# Antibody Fv variants against cytochrome c oxidase assembly factor 6 homolog

The target is cytochrome c oxidase assembly factor 6 homolog.

Target sequence: MSAPNSKQRQACWGARDELWKCLDLNQDNATTCEKYRKEFEASCPAQWVKYFNKRRDFLKYKEKIEKDGFEPAKEAPKL

Starting Fv, numbered sequentially along each chain: VH: QITLKESGPTLVKPTQTLTLTCTFSGFSVSARGFAASWIRQPPGKALEWLASISYRDFKVYNPSLKSRLTVTKDTSKNQVVLTMTNMDPVDTATYYCARRYNGRFDYWGQGTLVTVSS VL: DIQMTQSPSSLSTSVGDRVTITCRASQDIGNHLAWYQQKPGKAPKLLIYDASKLQSGVASRFSGSGSGTDFTFTISSLQPEDVATYFCQQSDDTEVTFGQGTKLEIK

The two are predicted to dock like this:
């Protein structure tokens, strides 16, 4: 049985989730969600901030492909 | 061109569960950027926000009512659905659905008065 | 949570008068504030967003100002059709709160 995550990990993931909720509710508007972004960046190590930002961009790209159909991957991330 | 319309019972007895439906026209509830809220207003009183839901099904609830509220989407009918349990006469209000856009509410339904009475 | 306090709770003035309504937030909300007009039996109508920006299609006699915790809504010259209740709403938090409203009447 896994132990609870460290306090810093819980704070970072919680702050990420609050930021992502705000962005989803507010059309990805950065100004509207500014306080949540500040808390996320303060609560997470810099490399995790970069990772989660890239992951959100990937999920948005994936949703675009599923909705609009696939285009040749000239501009999209390659494996 | 975006319109919203609330539907559901207008009379509910105490302890019953209220189910309200908001039907969107002119915008898909599954489209990127979709977000909607339920807001109520007792007669002559202030607006009270109840819940919001996003296109990805992220949900936020009024903390004082969270145990009684459920908000969901029905994408096949282009609807947002609110369920509120254990209704009481103090819950008598006009219930609105509204589009949530950058923190504000730019499109509203006409509202539906729900009376809770034995 | 963020509490919004409006004043006055009601006011009665004459056509042509300048009307001022205030809204105070319990914490700093930047400029994340909206103002709504609600006529009897109708849904609210958005007038002002981001504290001072006029919503499309709204008359220019309506304006808003302020930031942080103190906000002001102004009607520069009251018209008969402006009889309504006015609400502020903070847009800083995902958990939304409204002011209690200000009922505006004409003498």
């Amino acid at each position: 049985m896994s132990a609870p995550n460290s306090k810093q990990r819980q704070a970072c993931w919680g702050a990420r989730d609050e930021l992502w909720k705000c962005l989803d509710l507010n059309q990805d508007n950065a100004t509207t969600c500014e306080k949540y972004r500040k808390e996320f960046e303060a609560s997470c190590p810099a490399q995790w901030v970069k990772y989660f930002n890239k992951r959100r961009d990937f999920l948005k790209y994936k949703e675009k492909i599923e909705k609009d159909g696939f285009e040749p991957a000239k501009e999209a991330p390659k494996l | 061109q975006i319109t919203l319309k609330e539907s559901g019972p207008t009379l509910v007895k105490p302890t019953q569960t209220l189910t309200l439906t908001c039907t969107f026209s002119g915008f898909s509830v599954s489209a990127r950027g979709f977000a909607a809220s339920w807001i109520r207003q007792p007669p002559g009183k202030a607006l009270e926000w109840l819940a919001s839901i996003s296109y990805r099904d992220f949900k936020v609830y009024n903390p004082s009512l969270k145990s009684r509220l459920t908000v969901t989407k029905d994408t096949s009918k282009n609807q947002v659905v609110l369920t509120m349990t254990n209704m009481d006469p103090v819950d008598t209000a006009t219930y609105y659905c509204a589009r949530r856009y950058n923190g504000r509410f730019d499109y509203w339904g006409q509202g539906t008065l729900v009376t809770v009475s034995s | 949570d963020i509490q919004m306090t409006q004043s006055p709770s009601s006011l009665s003035t004459s056509v042509g008068d300048r009307v001022t309504i205030t809204c105070r937030a319990s914490q700093d909300i930047g400029n994340h504030l909206a103002w709504y007009q609600q006529k009897p039996g109708k849904a609210p109508k958005l007038l002002i967003y981001d504290a001072s920006k006029l919503q499309s299609g709204v008359a220019s006699r309506f304006s808003g100002s302020g930031s942080g915790t103190d906000f002001t809504f102004t009607i520069s010259s009251l018209q008969p059709e402006d009889v309504a209740t006015y609400f502020c709403q903070q847009s800083d938090d995902t958990e939304v709160t409204f002011g209690q409203g200000t009922k505006l009447e004409i003498k």

All structures and binding changes described here are computed predictions for each variant, not measurements.

## Heavy-chain CDR-H3 and the neighbouring light-chain loops

Candidate 1 carries heavy-chain Y101Q+N102L+G103L. In the starting design, Tyr101 rests on target Gln27, Asn102 lies against target Asn29, and the backbones of Asn102 and Gly103 hydrogen-bond to target Gln27 and Asn26, respectively. The result is a large predicted loss. No reliable complex emerges, so contacts cannot show which mutation is responsible, although the leucines may crowd a loop whose backbone must approach the target.

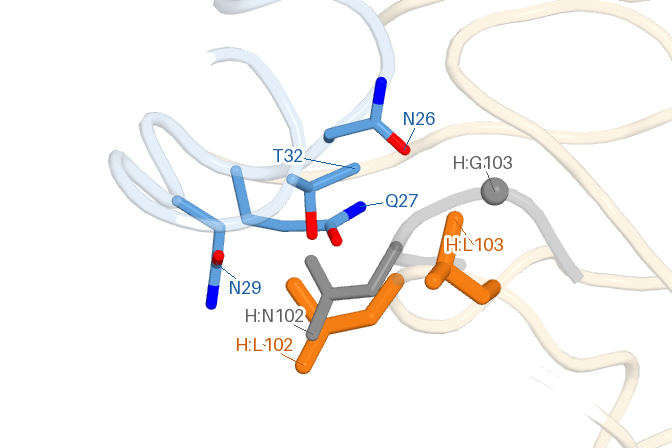
Heavy-chain N102L+G103L near target Asn26, Gln27, Asn29 and Thr32, with old side chains gray, new ones orange and target residues blue. Dashes in these pictures mark polar contacts in a single prediction; the text follows the consensus of the predictions, so the two can differ.

Candidate 2 combines heavy-chain N102H with light-chain H32T+D92Y. Asn102 meets target Gln27 and Asn29, His32 lies against target Thr31, and Asp92 holds target Lys35 through a salt bridge and a backbone hydrogen bond. Computed binding goes up, and all three mutations are carried forward. His102 adds hydrogen bonds to target Asn29 and the Asn26 backbone, Tyr92 leans on Lys35 without the polar bonds, and light-chain Thr32 only grazes Thr31. Light-chain Thr94 also gains a hydrogen bond to target Tyr36. The new rings may cover the target better, but no mutation can be credited alone.

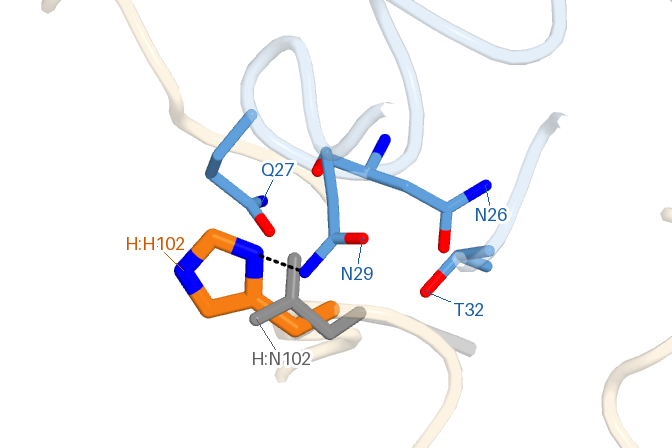
Heavy-chain N102H beside target Asn26, Gln27, Asn29 and Thr32.

Candidate 3, heavy-chain Y101L, replaces the ring that rests on target Gln27. It is predicted to bind more weakly than the best design so far. Leu101 still touches Gln27, but light-chain Thr94 loses its added bond to target Tyr36. A flat ring probably suits the glutamine's planar amide better than a branched side chain does.

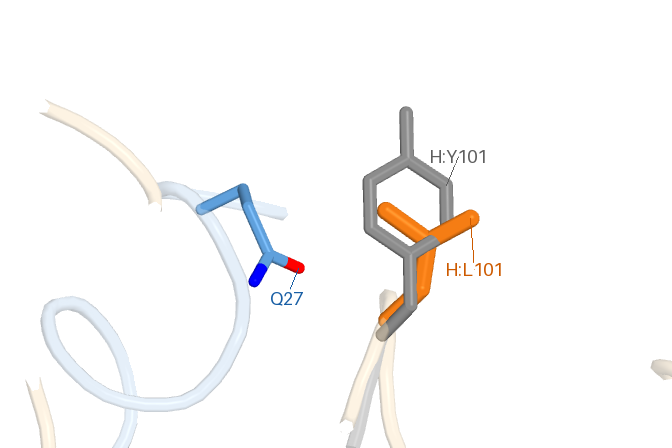
Heavy-chain Y101L beside target Gln27.

Candidate 4, light-chain T32H, restores histidine where threonine scarcely reaches target Thr31. The mutation is predicted to improve binding and is kept. His32 lies against Thr31 and hydrogen-bonds to target Glu34, although heavy-chain His102 gives up its bonds to target Asn26 and Asn29. The longer, polar imidazole seems to reach this helix more effectively, suggesting that candidate 2 advances despite its threonine.

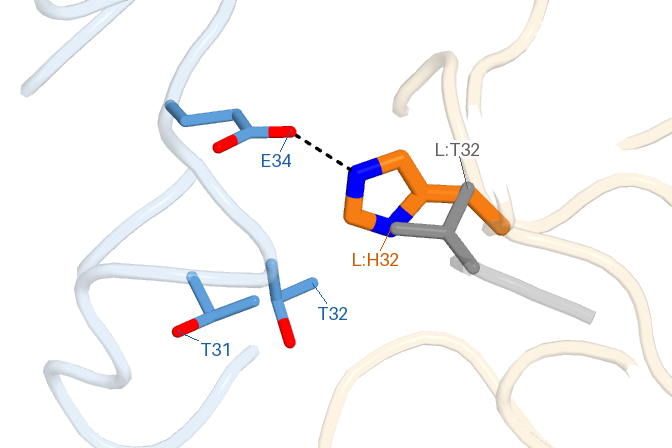
Light-chain T32H beside target Thr31, Thr32 and Glu34.

Candidate 5 joins heavy-chain Y55W+H102N to light-chain Y92F. Tyr55 skims target Asp24, Glu63 and Lys67, His102 engages target Gln27, Asn29 and Thr32, and Tyr92 leans on target Lys35. Computed binding goes down relative to candidate 4. Trp55 settles against Glu63 and Phe92 stays on Lys35, while Asn102 loses the packing against Gln27 and the backbone bond to target Thr32. That reduced contact may contribute, but it cannot be separated from the two ring substitutions.

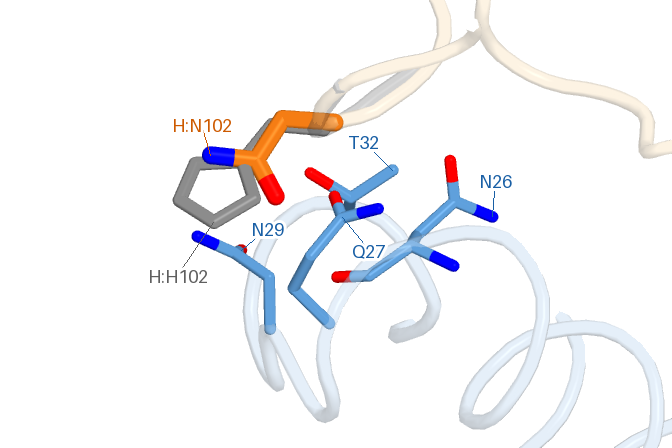
Heavy-chain H102N beside target Asn26, Gln27, Asn29 and Thr32.

Candidate 6 carries heavy-chain Y101F and light-chain H32Y+Y92E. Tyr101 contacts target Gln27, His32 meets target Thr31 and Glu34, and Tyr92 contacts target Lys35. It is expected to be a much weaker binder. Although glutamate could in principle pair with Lys35, no dependable binding arrangement is predicted, and the cause remains unresolved.

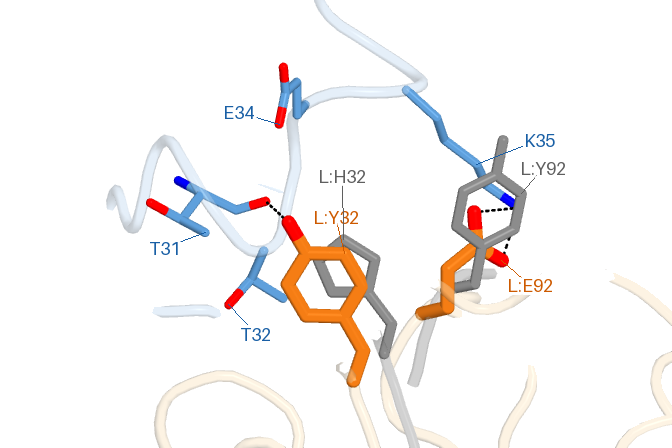
Light-chain H32Y+Y92E near target Thr31, Thr32, Glu34 and Lys35.

## Glycines and serines of the heavy-chain loops

Candidate 7 combines heavy-chain G33Y+S54L with light-chain D93I. The Gly33 backbone bonds to target Gln27, Ser54 sits against target Asp24 and Leu25, and Asp93 forms a salt bridge with target Lys35 and a hydrogen bond with target Tyr36. Computed binding falls sharply, and the Fv cannot be placed with confidence. Crowding at the heavy-chain sites and removal of the aspartate's polar bonds are both plausible causes.

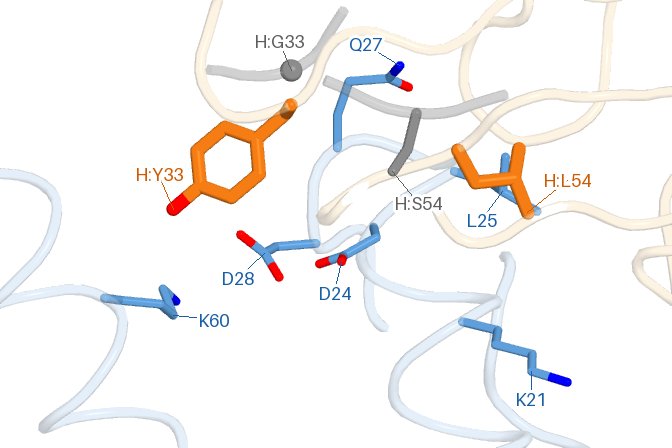
Heavy-chain G33Y+S54L laid onto the earlier design's pose, with target Lys21, Asp24, Leu25, Gln27, Asp28 and Lys60.

Candidate 8 makes heavy-chain G103L alone, at the glycine whose backbone bonds to target Asn26. It is predicted to impair binding severely, leaving no well-defined complex. The position probably needs glycine's small size or backbone freedom, and this mutation could be enough to explain candidate 1.

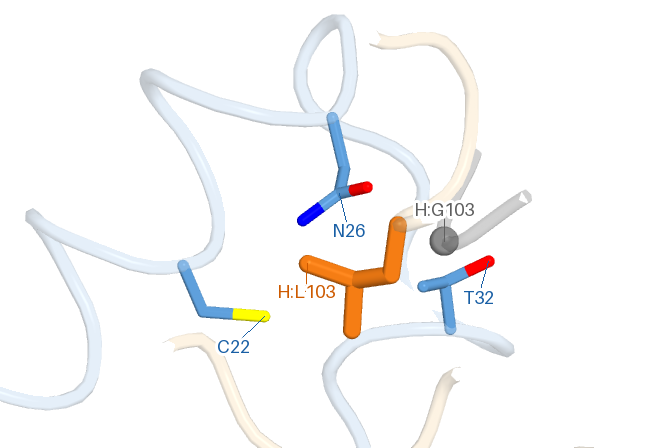
Heavy-chain G103L near target Cys22, Asn26 and Thr32.

Candidate 9 is heavy-chain S30Y+S52L. Ser30 makes a backbone hydrogen bond to target Lys67, and Ser52 just brushes target Leu25. A large predicted loss follows, with no trustworthy structure to inspect. Either bulkier side chain might distort its loop or obstruct the target's approach.

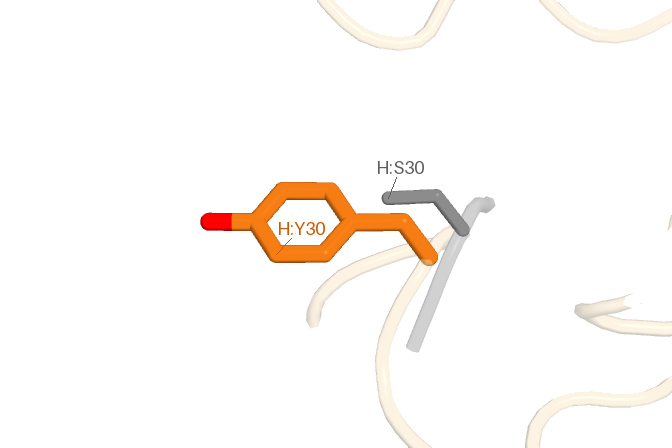
Heavy-chain S30Y, with no target residue close enough to be drawn.

## Heavy-chain and light-chain contacts along the target helices

Candidate 10 pairs heavy-chain H102N with light-chain T94L. His102 meets target Gln27, Asn29 and Thr32, while Thr94 nestles among target Cys22, Leu25 and Tyr36. Computed binding is about unchanged, so candidate 4 remains the best design so far. Leu94 exchanges Leu25 for target Lys21 and keeps the backbone bond to Tyr36. Asn102 makes less contact, and light-chain His32 and Asp93 lose their hydrogen bonds to target Glu34 and Tyr36. Leucine may suit this largely nonpolar patch well enough to offset those losses.

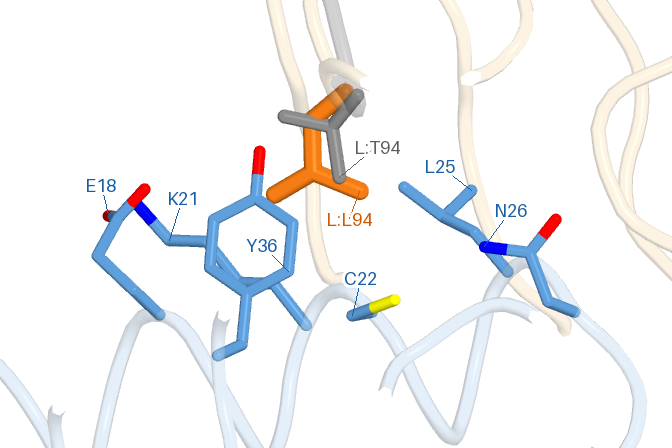
Light-chain T94L among target Glu18, Lys21, Cys22, Leu25, Asn26 and Tyr36.

Candidate 11 carries heavy-chain R32W and light-chain S91V. Arg32 forms salt bridges with target Asp28 and Glu63 while lying against the like-charged target Lys60, and Ser91 grazes target Thr32. It is predicted to bind far more weakly. The Fv adopts a different pose, with Trp32 on target Phe70 and Pro72 and Val91 just reaching target Lys64. Losing the arginine may remove a charge that helps position the Fv, though the valine could also contribute.

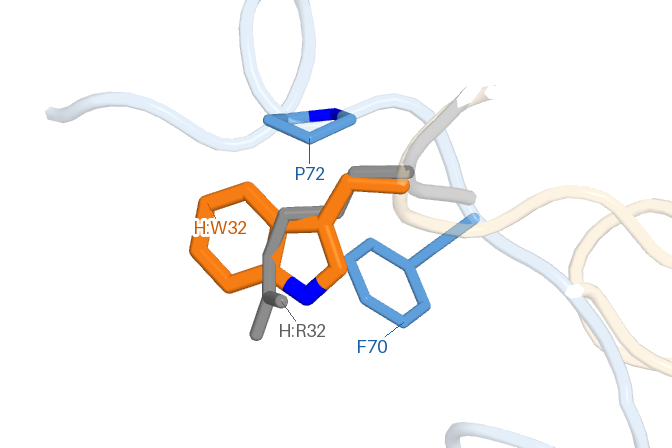
Heavy-chain R32W near target Phe70 and Pro72, with the old binder laid onto the new pose.

Candidate 12 combines heavy-chain Y55H with light-chain H32Y. Tyr55 lightly contacts target Asp24, Glu63 and Lys67, while His32 touches target Thr31 and bonds to target Glu34. The pair is predicted to impair binding. His55 bonds to Glu63, and Tyr32 covers target Thr31 and Thr32, bonding to the Thr31 backbone instead of Glu34. Heavy-chain His102 regains bonds to target Asn26 and Asn29 but loses the one to target Thr32, and heavy-chain Ser54 leaves target Leu25. The missing Glu34 bond may matter, but these mixed changes offer no clear explanation.

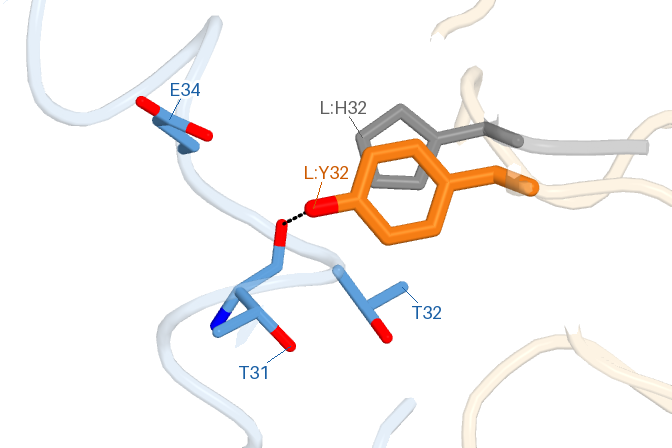
Light-chain H32Y beside target Thr31, Thr32 and Glu34.

Candidate 13 joins heavy-chain R32F+R56L to light-chain D93R. Arg32 pairs with target Asp28 and Glu63, heavy-chain Arg56 pairs with target Asp24 close to the target's own Arg56, and Asp93 engages target Lys35 and Tyr36. Computed binding drops steeply. The pose changes, placing Phe32 on target Phe70 and Pro72, Leu56 on target Glu66 and Arg93 at target Gln27. The resemblance to candidate 11 suggests that a ring at heavy-chain position 32 favors another patch once the charge pairing is gone, although neither candidate isolates that effect.

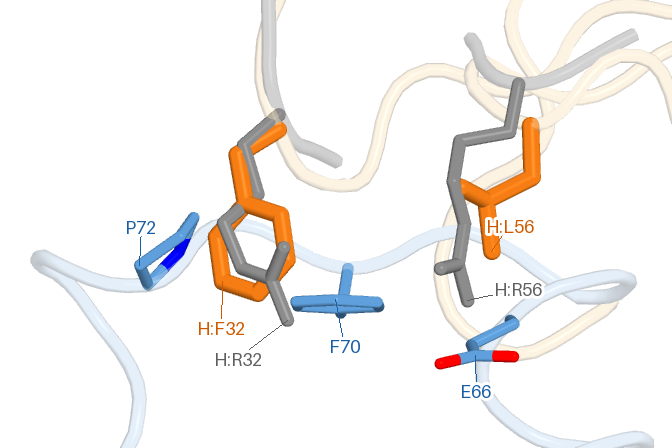
Heavy-chain R32F+R56L near target Glu66, Phe70 and Pro72, with the old binder laid onto the new pose.

Candidate 14, heavy-chain F58Y, adds a hydroxyl to the ring lying against target Trp20, Lys21 and Asp24. Predicted binding stays about level, and the mutation is not kept. Tyr58 retains Lys21 and Asp24 but leaves Trp20, while heavy-chain His102 gains a bond to target Asn29. The shared ring presumably supplies the useful packing.

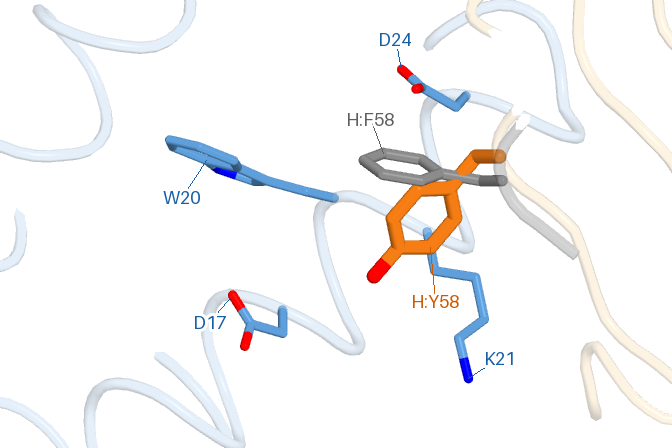
Heavy-chain F58Y beside target Asp17, Trp20, Lys21 and Asp24.

## Light-chain CDR-L3 at target Lys35 and Tyr36

Candidate 15 is light-chain D93E+T94I. Asp93 pairs with target Lys35 and bonds to target Tyr36, and Thr94 contacts target Cys22, Leu25 and Tyr36. It is predicted to bind more tightly and becomes the best design so far. Glu93 gives up the Tyr36 bond but keeps the salt bridge and now lies along Lys35. Ile94 fits against target Lys21, Cys22 and Tyr36 with its backbone bond intact, while heavy-chain Ser54 and Phe58 lose contact with target Leu25 and Lys21, respectively. The longer acid and the more hydrophobic isoleucine may each improve packing, but their shares are unknown.

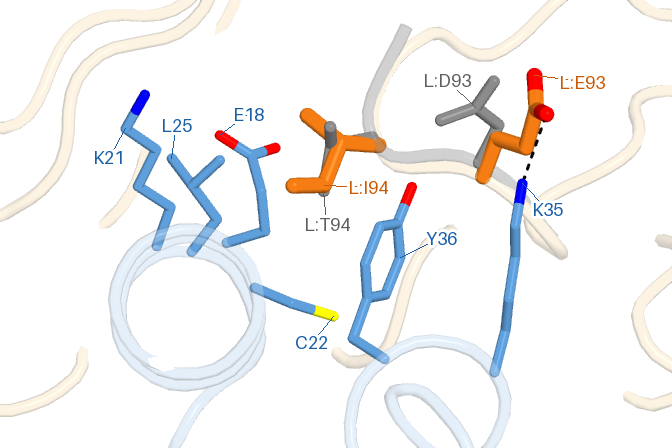
Light-chain D93E+T94I among target Glu18, Lys21, Cys22, Leu25, Lys35 and Tyr36.

Candidate 16 combines heavy-chain F58Y+H102N with light-chain E93V. Phe58 now touches target Asp24, His102 covers target Gln27 and Asn29, and Glu93 pairs with target Lys35. It is expected to bind about as well as candidate 15 and is not adopted. Tyr58 adds contact with target Lys21, Asn102 keeps the backbone bond to Gln27 but not the packing there, and Val93 touches Lys35 without a salt bridge. Nonpolar contact with the lysine may suffice, or opposing effects may cancel.

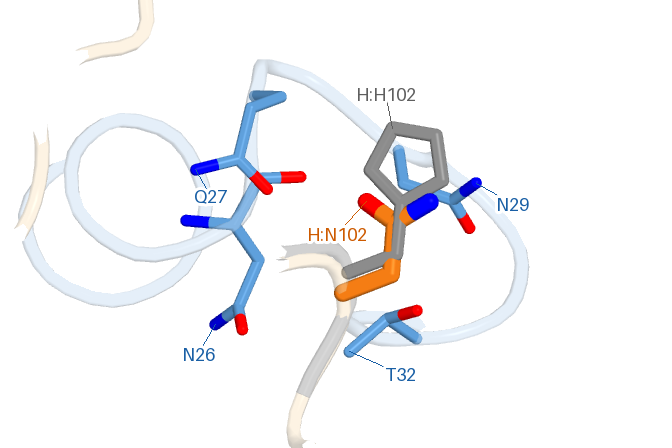
Heavy-chain H102N near target Asn26, Gln27, Asn29 and Thr32.

Candidate 17 pairs heavy-chain F34L with light-chain Y92W. Phe34 hardly reaches target Asp24, and Tyr92 leans on target Lys35. Computed binding is essentially unchanged, and neither mutation is kept. Leu34 has no consistent target contact, Trp92 spans target Glu34 and Lys35, and light-chain His32 adds contact with target Thr32. The larger ring appears to fit, without a net benefit in this combination.

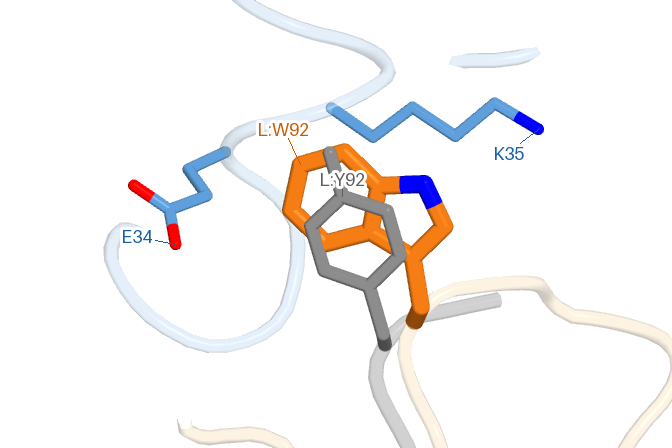
Light-chain Y92W beside target Glu34 and Lys35.

## The interface as a whole

The best design overall is candidate 15, which is predicted to bind far more tightly than the starting Fv. It differs from the start by heavy-chain N102H and light-chain D92Y+D93E+T94I.

Final sequence: VH: QITLKESGPTLVKPTQTLTLTCTFSGFSVSARGFAASWIRQPPGKALEWLASISYRDFKVYNPSLKSRLTVTKDTSKNQVVLTMTNMDPVDTATYYCARRYHGRFDYWGQGTLVTVSS VL: DIQMTQSPSSLSTSVGDRVTITCRASQDIGNHLAWYQQKPGKAPKLLIYDASKLQSGVASRFSGSGSGTDFTFTISSLQPEDVATYFCQQSYEIEVTFGQGTKLEIK

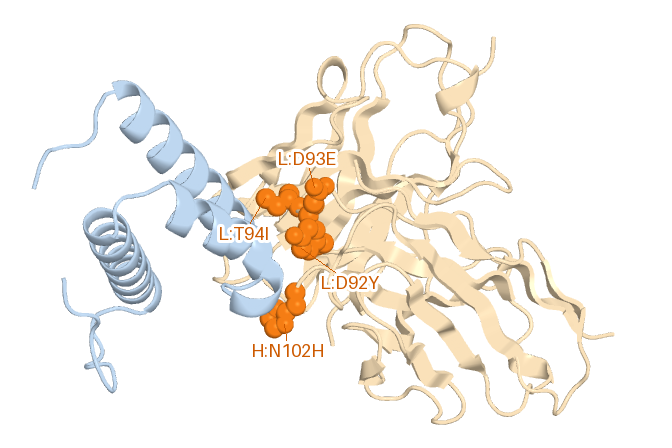
The whole final complex, with the target pale blue, the binder pale orange and side chains that differ from the start as orange spheres.

The predictions favor a binder that grips the target's Asn26 to Asn29 loop through backbone hydrogen bonds from heavy-chain Gly33, Arg100, His102 and Gly103. Single mutations support glycine over leucine at heavy-chain 103 and tyrosine over leucine at 101. Histidine at 102 covers more of this loop than asparagine, although asparagine appears in combinations with no predicted cost.

On the light chain, the predictions favor His32 against target Thr31 and Glu34. With less certainty, because the mutations come in groups, they favor an aromatic ring at 92, a side chain at 93 that lies along target Lys35, and a hydrophobic residue at 94 beside target Cys22 and Tyr36.

Elsewhere on the heavy chain, position 58 accepts phenylalanine or tyrosine. Keeping Arg32 and Arg56 near the target's acidic residues appears preferable, although only heavy-chain Arg56 retains a salt bridge, to target Asp24, in the final structure. The predictions disfavor combinations that put an aromatic ring at heavy-chain 32, tyrosine at light-chain 32, or bulky side chains in place of heavy-chain Ser30, Gly33, Ser52 and Ser54.